User: The target is the UPF0102 protein AQUSIP_16680 from Gammaproteobacteria: MIMQDISRKKLGQLKELEAKRFLQGNGLALIEQNYRCYHGEIDLIMRDRDDIVFVEVRSRRRLDYGRAAETVNKNKQTKLARTAMHFLQKRDWLYKVNSRFDIIAMQKVDGEWQLEWIKNAFFSGI

The starting binder is an antibody Fv: VH: EVQLQQSGAELVRPGALVKLSCKASGFTITTRIIHWVKQRPEQGLELIGWIYAGSDRTIYDPKFQDKASITADTSSNTAYLQLSSLTSEDTAVYYCARRERSALRYWGQGTTLTVSS VL: DIKMTQSPSSMSASLGESVTITCKASRDVLIFLSWYQQKPWKSPKTLIYYTSRLADGVPSRFSGSGSGQDYSLTISSLESDDTATYYCLQMFFNDATFGSGTKLELK

The two are predicted to dock like this:
């Protein structure tokens, strides 16, 4: 029981590590990871040139391309947005920077991670 | 200076297909989201959908899913709205607009489409 | 889909008066609500974004407020140039939605 819980936590950490490495390999710089506040949490916060990119790392389901918002329900989107606003407020960046929400959808196939990077996965009002 | 220059008025027959253009200047269209908006005569504004040309990602309002096709040509810095199977319901002014921080800050001048038999 | 209920649909007011237009969203839109002014035969013009922040060049007699599901636009000291139709827009979710509009005429 305890070993199963540890294995699931390690798998989640490995997915986030692979997503981080993928994004860094595509030129994004890490700002912070696993940011938490009372509204929720954000897996990765990256910089892409002048943009602040909030990243949700998820297990891939069968997705129709162009439908990223359908894989994150509106309640989850609200929590992510509130958490992002909290982060930006803490940095004195709220209303001062461009930002977006991206999804990294991941699936392990034959021992290899397959990643889909969905930029502007749902509307970024920030 | 950011500008969105739209193509000229169109008069077309029912059943036809039309492609409207929105040429951007003052920015590269791969860096921002472009929205398309419909306004029927003496009616309100309706969002059709949007494109982020940086990753060729498009989102459509369900009402326009089978009517509209939004594309972009990065070499000409131009977004396009294609409308198919035209009917009188498609008679409207069509706007393109660039999103910036929760608002449609920059608007094209609009293209009038008239569908007439 | 998020429904936006804008009221009133039309109104008349005199120069110098103050008017308020409201928009109610069917769910929380987290202050990601903007207001637009449209004059006949013209493209819409952004007045307010993030509920209460004035766009560049917009006079301070325009103000916005609200939170959650309930938002308003107030125009104080009405001028003849304010004759227009006004729209709210929620832009929090991918299914961004305009209100139905409010036509403002001055007496």

Where do they meet?

Advisor: All structures and outcomes here come from a predictive model rather than measurement, so real binding may differ. Numbering is sequential along each chain.

The light chain lies against a helical surface bearing target K74, T78, A81, R82 and M85, and reaches target Y95. Both chains contact the target's C-terminal stretch, I118 to I126.

User: What does light-chain F32R do? This CDR-L1 phenylalanine rests against target M85, G125 and I126.

Advisor: The design is a poorer predicted binder, so the starting Fv remains the parent sequence. Arginine still touches target M85 and I126 and hydrogen-bonds to the G125 backbone. However, light-chain Y50 loses its own bond there, and light-chain I31 leaves target M85. A flexible, charged side chain may suit this largely nonpolar patch less than a ring.

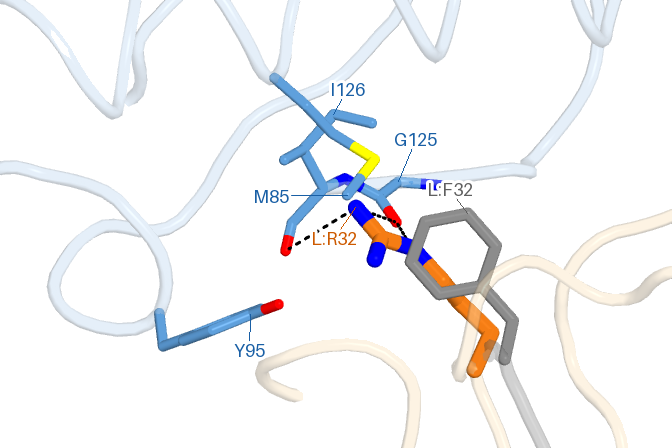
Light-chain F32R, with the old side chain gray, the new one orange, and target M85, Y95, G125 and I126 blue. Only one of the repeated predictions is pictured each time, with dashes for its possible hydrogen bonds; only those that persist from model to model count as bonds in the text.

User: And light-chain F93Y, in CDR-L3, where the ring lies against target K74?

Advisor: Predicted binding is about the same, and the substitution is not kept. Tyrosine retains that contact and reaches target Q77, but its hydroxyl apparently adds little.

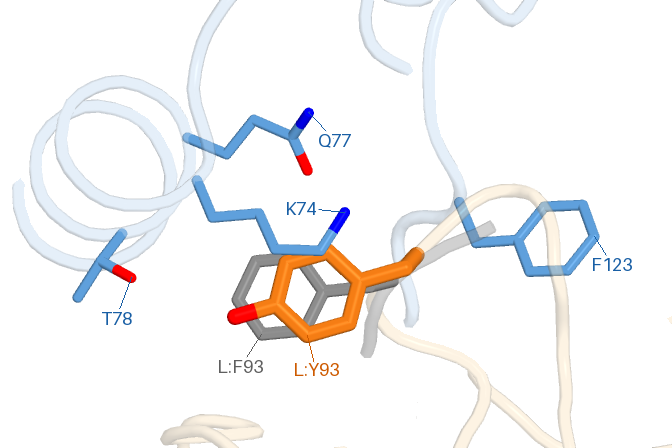
Light-chain F93Y beside target K74, Q77, T78 and F123.

User: What about heavy-chain Y52R + light-chain F93P? The original rings touch target K119 and K74, respectively.

Advisor: This is a much poorer predicted binder and is dropped. The complex cannot be modelled reliably, so the new contacts are unknown. Arginine might repel target K119, or proline might distort CDR-L3.

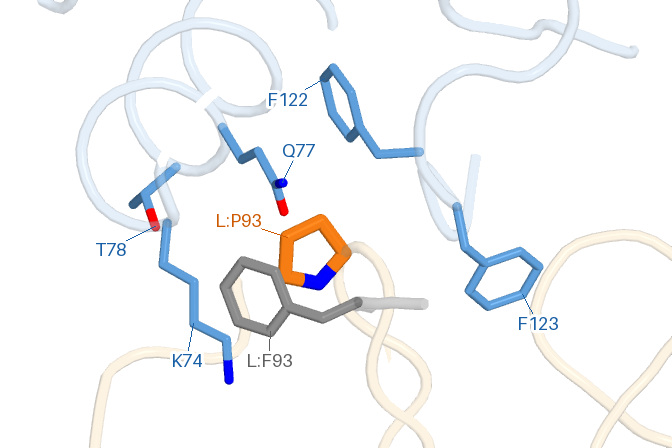
Light-chain F93P with target K74, Q77, T78, F122 and F123.

User: How does heavy-chain Y52D + light-chain R53Q fare? The tyrosine contacts target K119, and the CDR-L2 arginine leans on target Y95.

Advisor: It is a comparable predicted binder, and the parent sequence stays. Aspartate hydrogen-bonds to target N120, while glutamine maintains the contact with target Y95. The new bond may offset the lost ring packing.

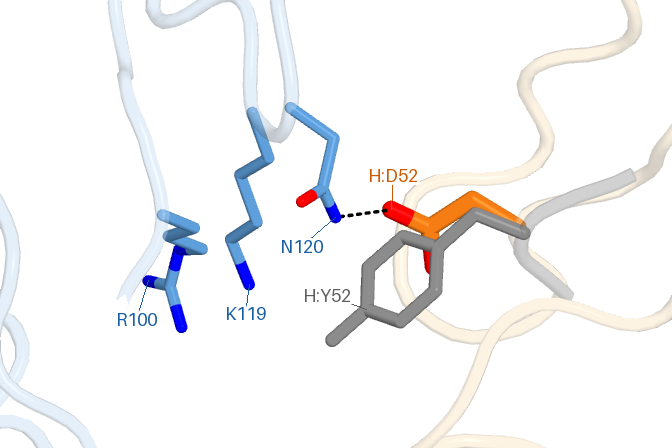
Heavy-chain Y52D near target R100, K119 and N120.

User: What happens with heavy-chain R101S + light-chain L30N? The CDR-H3 arginine only grazes target Y95, N98, G125 and I126; the leucine sits against target T78 and R82.

Advisor: The result is a far poorer predicted binder, which is discarded. No dependable arrangement of the complex emerges. Losing leucine's nonpolar contact with the helix is a plausible cause, but the arginine could matter too.

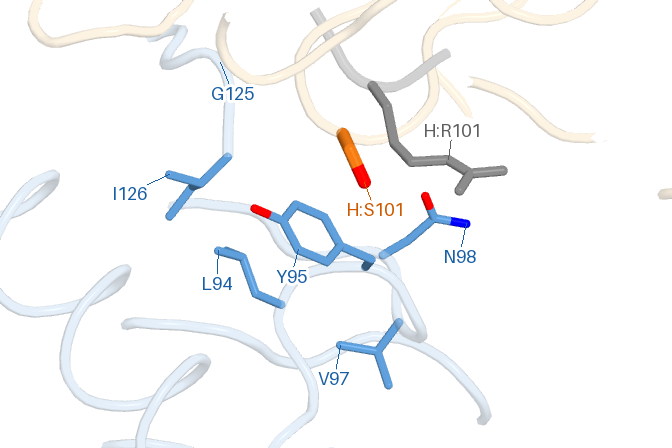
Heavy-chain R101S with target Y95, V97, N98, G125 and I126.

User: And heavy-chain R32K + light-chain D28N? The CDR-H1 arginine brushes target N98, and the aspartate forms a salt bridge with target R82.

Advisor: Together they make a poorer predicted binder, so neither is kept. The binder's placement is uncertain. Neutral asparagine cannot preserve the salt bridge, which may explain the decline, although the lysine's effect cannot be separated.

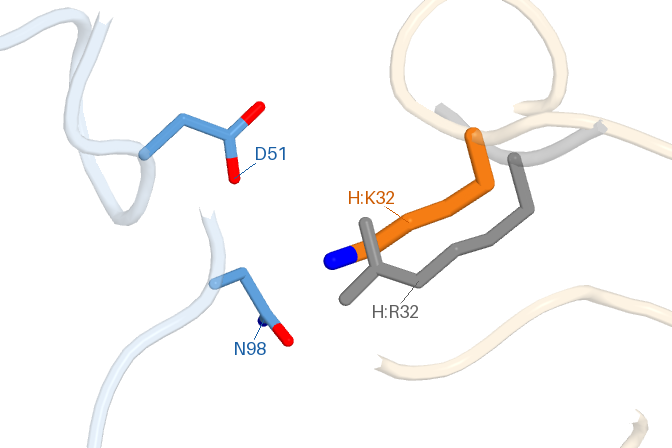
Heavy-chain R32K near target D51 and N98.

User: What about light-chain R27S + D95G? The arginine touches target K74 and hydrogen-bonds to target N75, while the aspartate pairs with target K74's charge.

Advisor: This design is also a poorer predicted binder and is set aside. Neither new residue holds a consistent contact with the target. Releasing both probably loosens this end of the helix, and glycine may make CDR-L3 more flexible.

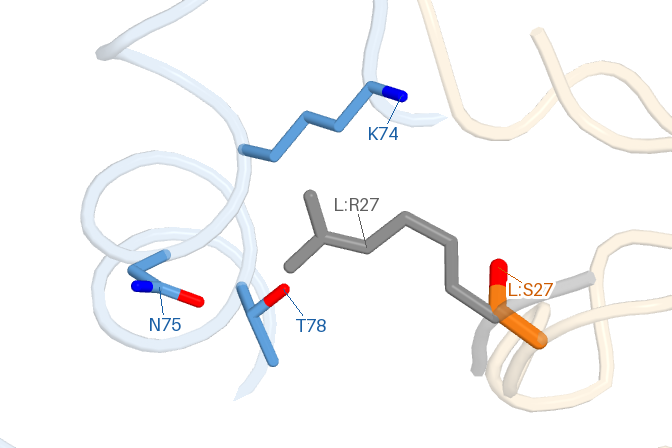
Light-chain R27S beside target K74, N75 and T78.

User: How about heavy-chain R57N + light-chain F93Y? The CDR-H2 arginine lies against target I118 and A121 and bonds to the backbone from K119 to A121; the phenylalanine touches target K74.

Advisor: Predicted binding hardly changes, and the parent sequence stands. Asparagine keeps the backbone bonds to target K119 and N120, tyrosine stays on target K74, and the backbone of heavy-chain S55 gains a hydrogen bond to target R67. A shorter hydrogen-bond donor seems able to do much of arginine's job.

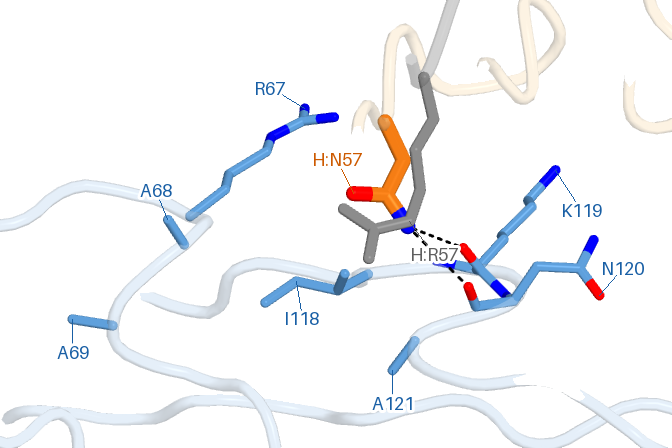
Heavy-chain R57N with target R67, I118, K119, N120 and A121.

User: What does light-chain F32H + D95E do? These positions supply the ring against target M85, G125 and I126 and the salt bridge to target K74.

Advisor: It gives a similar predicted binder and is not carried forward. Glutamate preserves the salt bridge, and histidine exchanges the packing for a hydrogen bond to the target G125 backbone. Arginine makes that bond too, so histidine's compact, mostly neutral ring may be why it is tolerated.

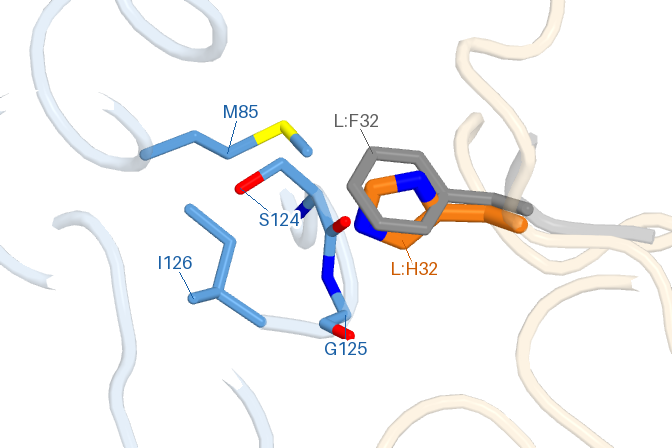
Light-chain F32H near target M85, S124, G125 and I126.

User: And heavy-chain S102D + light-chain D95A? The serine touches target G125, and the aspartate is the partner of target K74.

Advisor: The design is neither a better nor a poorer predicted binder, leaving the parent sequence unchanged. The new aspartate stays against target G125 and adds a hydrogen bond between their backbones. Alanine makes no lasting contact, so the salt bridge appears either dispensable or compensated.

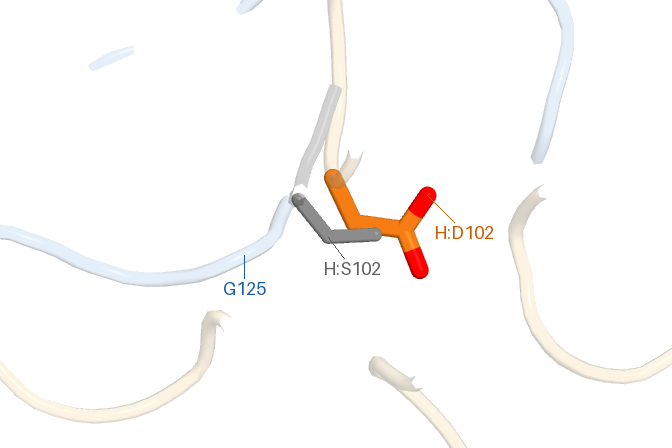
Heavy-chain S102D beside target G125.

User: What about heavy-chain R99K + light-chain M91L? The CDR-H3 arginine rests on target F123, and the CDR-L3 methionine skims target F123 and G125.

Advisor: This is a better predicted binder and becomes the parent sequence. Lysine contacts target S124 and hydrogen-bonds to its backbone, while leucine's backbone bonds to that of target G125. Light-chain F92 shifts from target T78 to F123, and light-chain Y50 lets go of target G125 and I126. The pair may seat the target's tail more favorably, though neither substitution can be credited alone.

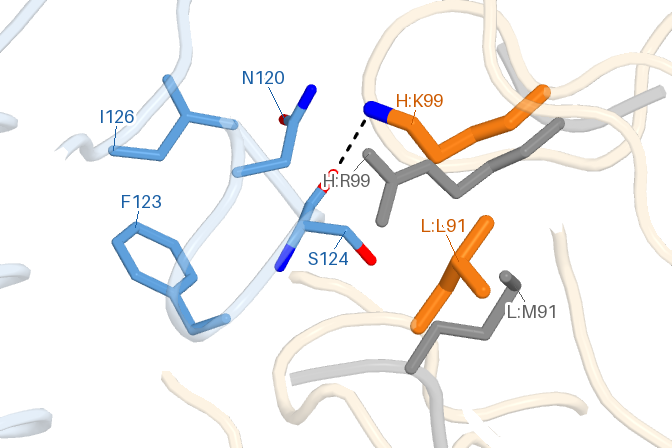
Heavy-chain R99K + light-chain M91L with target N120, F123, S124 and I126.

User: What follows from light-chain L30R + F32S? The leucine meets target T78 and R82, and the phenylalanine meets target M85, G125 and I126.

Advisor: A much poorer predicted binder results, and it is dropped. Arginine touches target R82 and M85, bringing positive charges close together, while serine scarcely reaches target M85 and G125. Heavy-chain K99 loses target S124, although other heavy-chain residues gain contact with target F123. Charge repulsion and lost nonpolar bulk may both contribute.

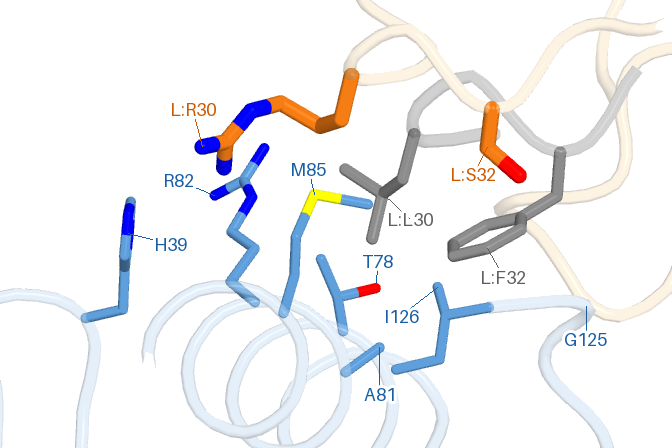
Light-chain L30R + F32S with target T78, R82, M85, G125 and I126.

User: And heavy-chain I59V, at a CDR-H2 position with no persistent target contact?

Advisor: Predicted binding is essentially unchanged, so isoleucine stays. Valine does not engage the target either, which probably explains why the smaller size matters little.

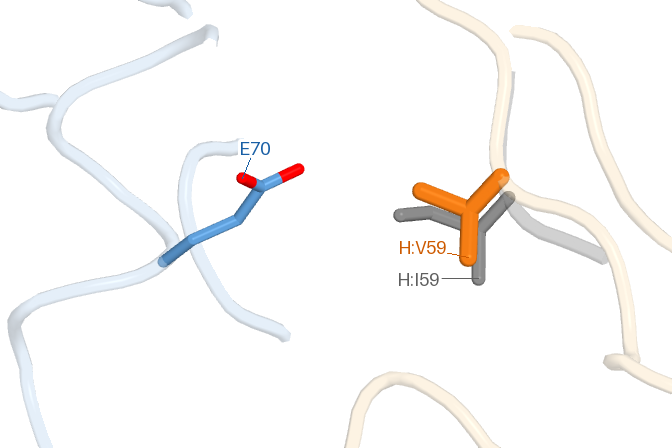
Heavy-chain I59V with target E70.

User: What does heavy-chain G54D do? This CDR-H2 glycine only just reaches target K119.

Advisor: It makes a better predicted binder and joins the parent sequence. Aspartate forms a salt bridge with target K119, the likely source of the gain, since glycine offers no side chain to pair with that charge. Elsewhere, target F123 gains heavy-chain H35 and K99 as neighbors in place of light-chain F92, and light-chain R27 loses its bond to target N75.

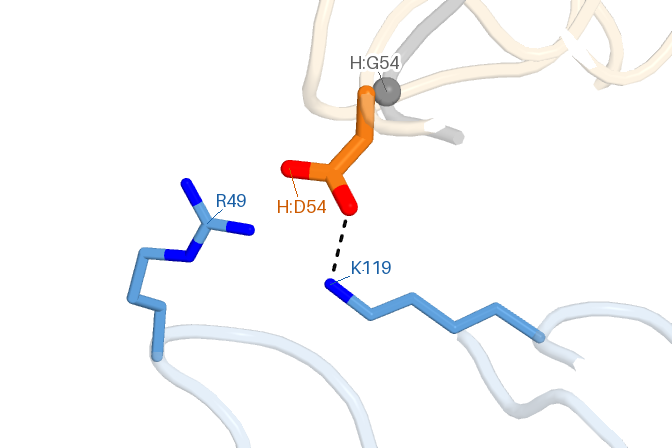
Heavy-chain G54D near target R49 and K119.

User: How about light-chain V29I + A96S, in CDR-L1 and CDR-L3? Neither original residue consistently touches the target.

Advisor: The pair yields a better predicted binder, and both substitutions are kept. Isoleucine remains out of steady contact, and serine merely grazes target S124, so direct contacts do not explain the gain. The loops may settle differently: heavy-chain W50 now meets target N120, heavy-chain R101 meets target V97, and heavy-chain R57 bonds to the target K119 backbone, while some contacts with target G125 and I126 disappear.

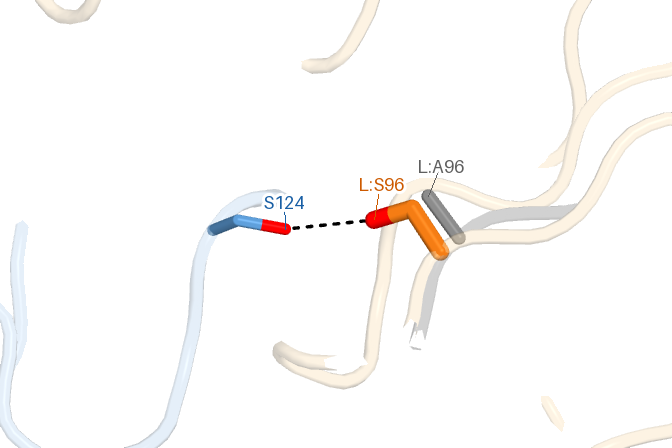
Light-chain A96S beside target S124.

User: And light-chain F92S? This CDR-L3 ring sits against target A81 and F123.

Advisor: That design is a far poorer predicted binder, so phenylalanine stays. Serine makes only glancing contact with target F123, S124 and G125. Heavy-chain contacts with target I118, K119 and N120 are lost, and light-chain R27 approaches the like-charged target K74. The ring probably steadies the wider interface by spanning the helix and tail.

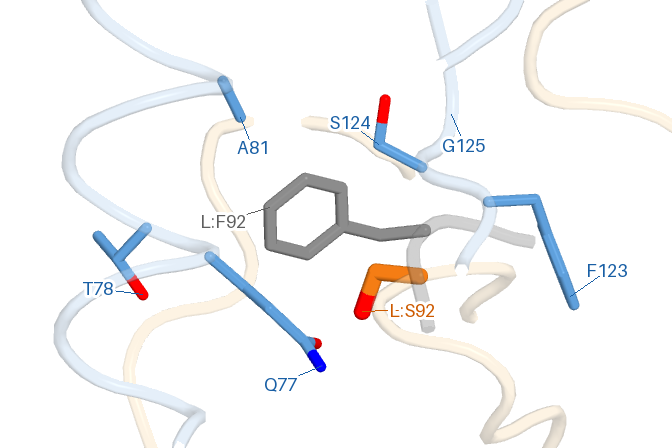
Light-chain F92S with target Q77, T78, A81, F123, S124 and G125.

User: Which design is best overall?

Advisor: The one carrying heavy-chain G54D + R99K and light-chain V29I + M91L + A96S. It is a much better predicted binder than the starting Fv, with a confidently modelled interface.

Its sequence is: VH: EVQLQQSGAELVRPGALVKLSCKASGFTITTRIIHWVKQRPEQGLELIGWIYADSDRTIYDPKFQDKASITADTSSNTAYLQLSSLTSEDTAVYYCARKERSALRYWGQGTTLTVSS VL: DIKMTQSPSSMSASLGESVTITCKASRDILIFLSWYQQKPWKSPKTLIYYTSRLADGVPSRFSGSGSGQDYSLTISSLESDDTATYYCLQLFFNDSTFGSGTKLELK

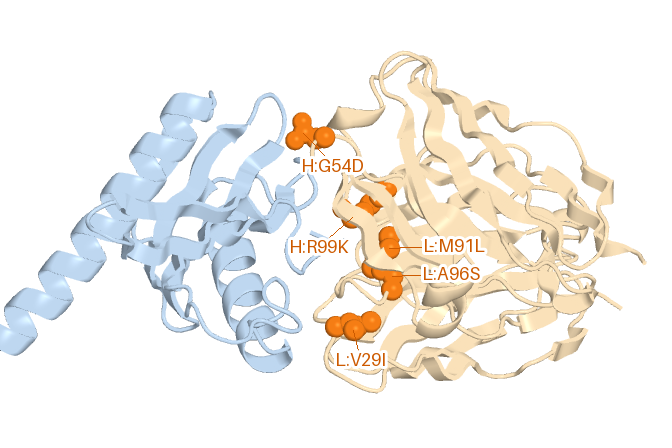
The final complex, with the target pale blue, the binder pale orange and the side chains that differ from the start as orange spheres.

User: What does this target want from a binder?

Advisor: The predictions favor nonpolar packing across the target's helix and tail. The clearest case is the aromatic ring of light-chain F92, against target A81 and F123. They also favor a ring at light-chain position 32 and, judging only from paired substitutions, leucine at light-chain position 30.

Around that patch, they favor acidic residues facing the target's positive charges: heavy-chain D54 at target K119 and probably light-chain D28 at target R82. The acid at light-chain position 95 seems less necessary. The tail's exposed backbone suits hydrogen-bond donors such as heavy-chain R57 and K99 and light-chain N94. Heavy-chain K99 is favored together with light-chain L91, and light-chain I29 together with S96.

The predictions argue against serine at light-chain position 92 and arginine at light-chain position 32. With less certainty, they also discourage placing positive charge beside target R82 or K119, putting proline at light-chain position 93, and removing the light-chain R27 and D95 contacts together.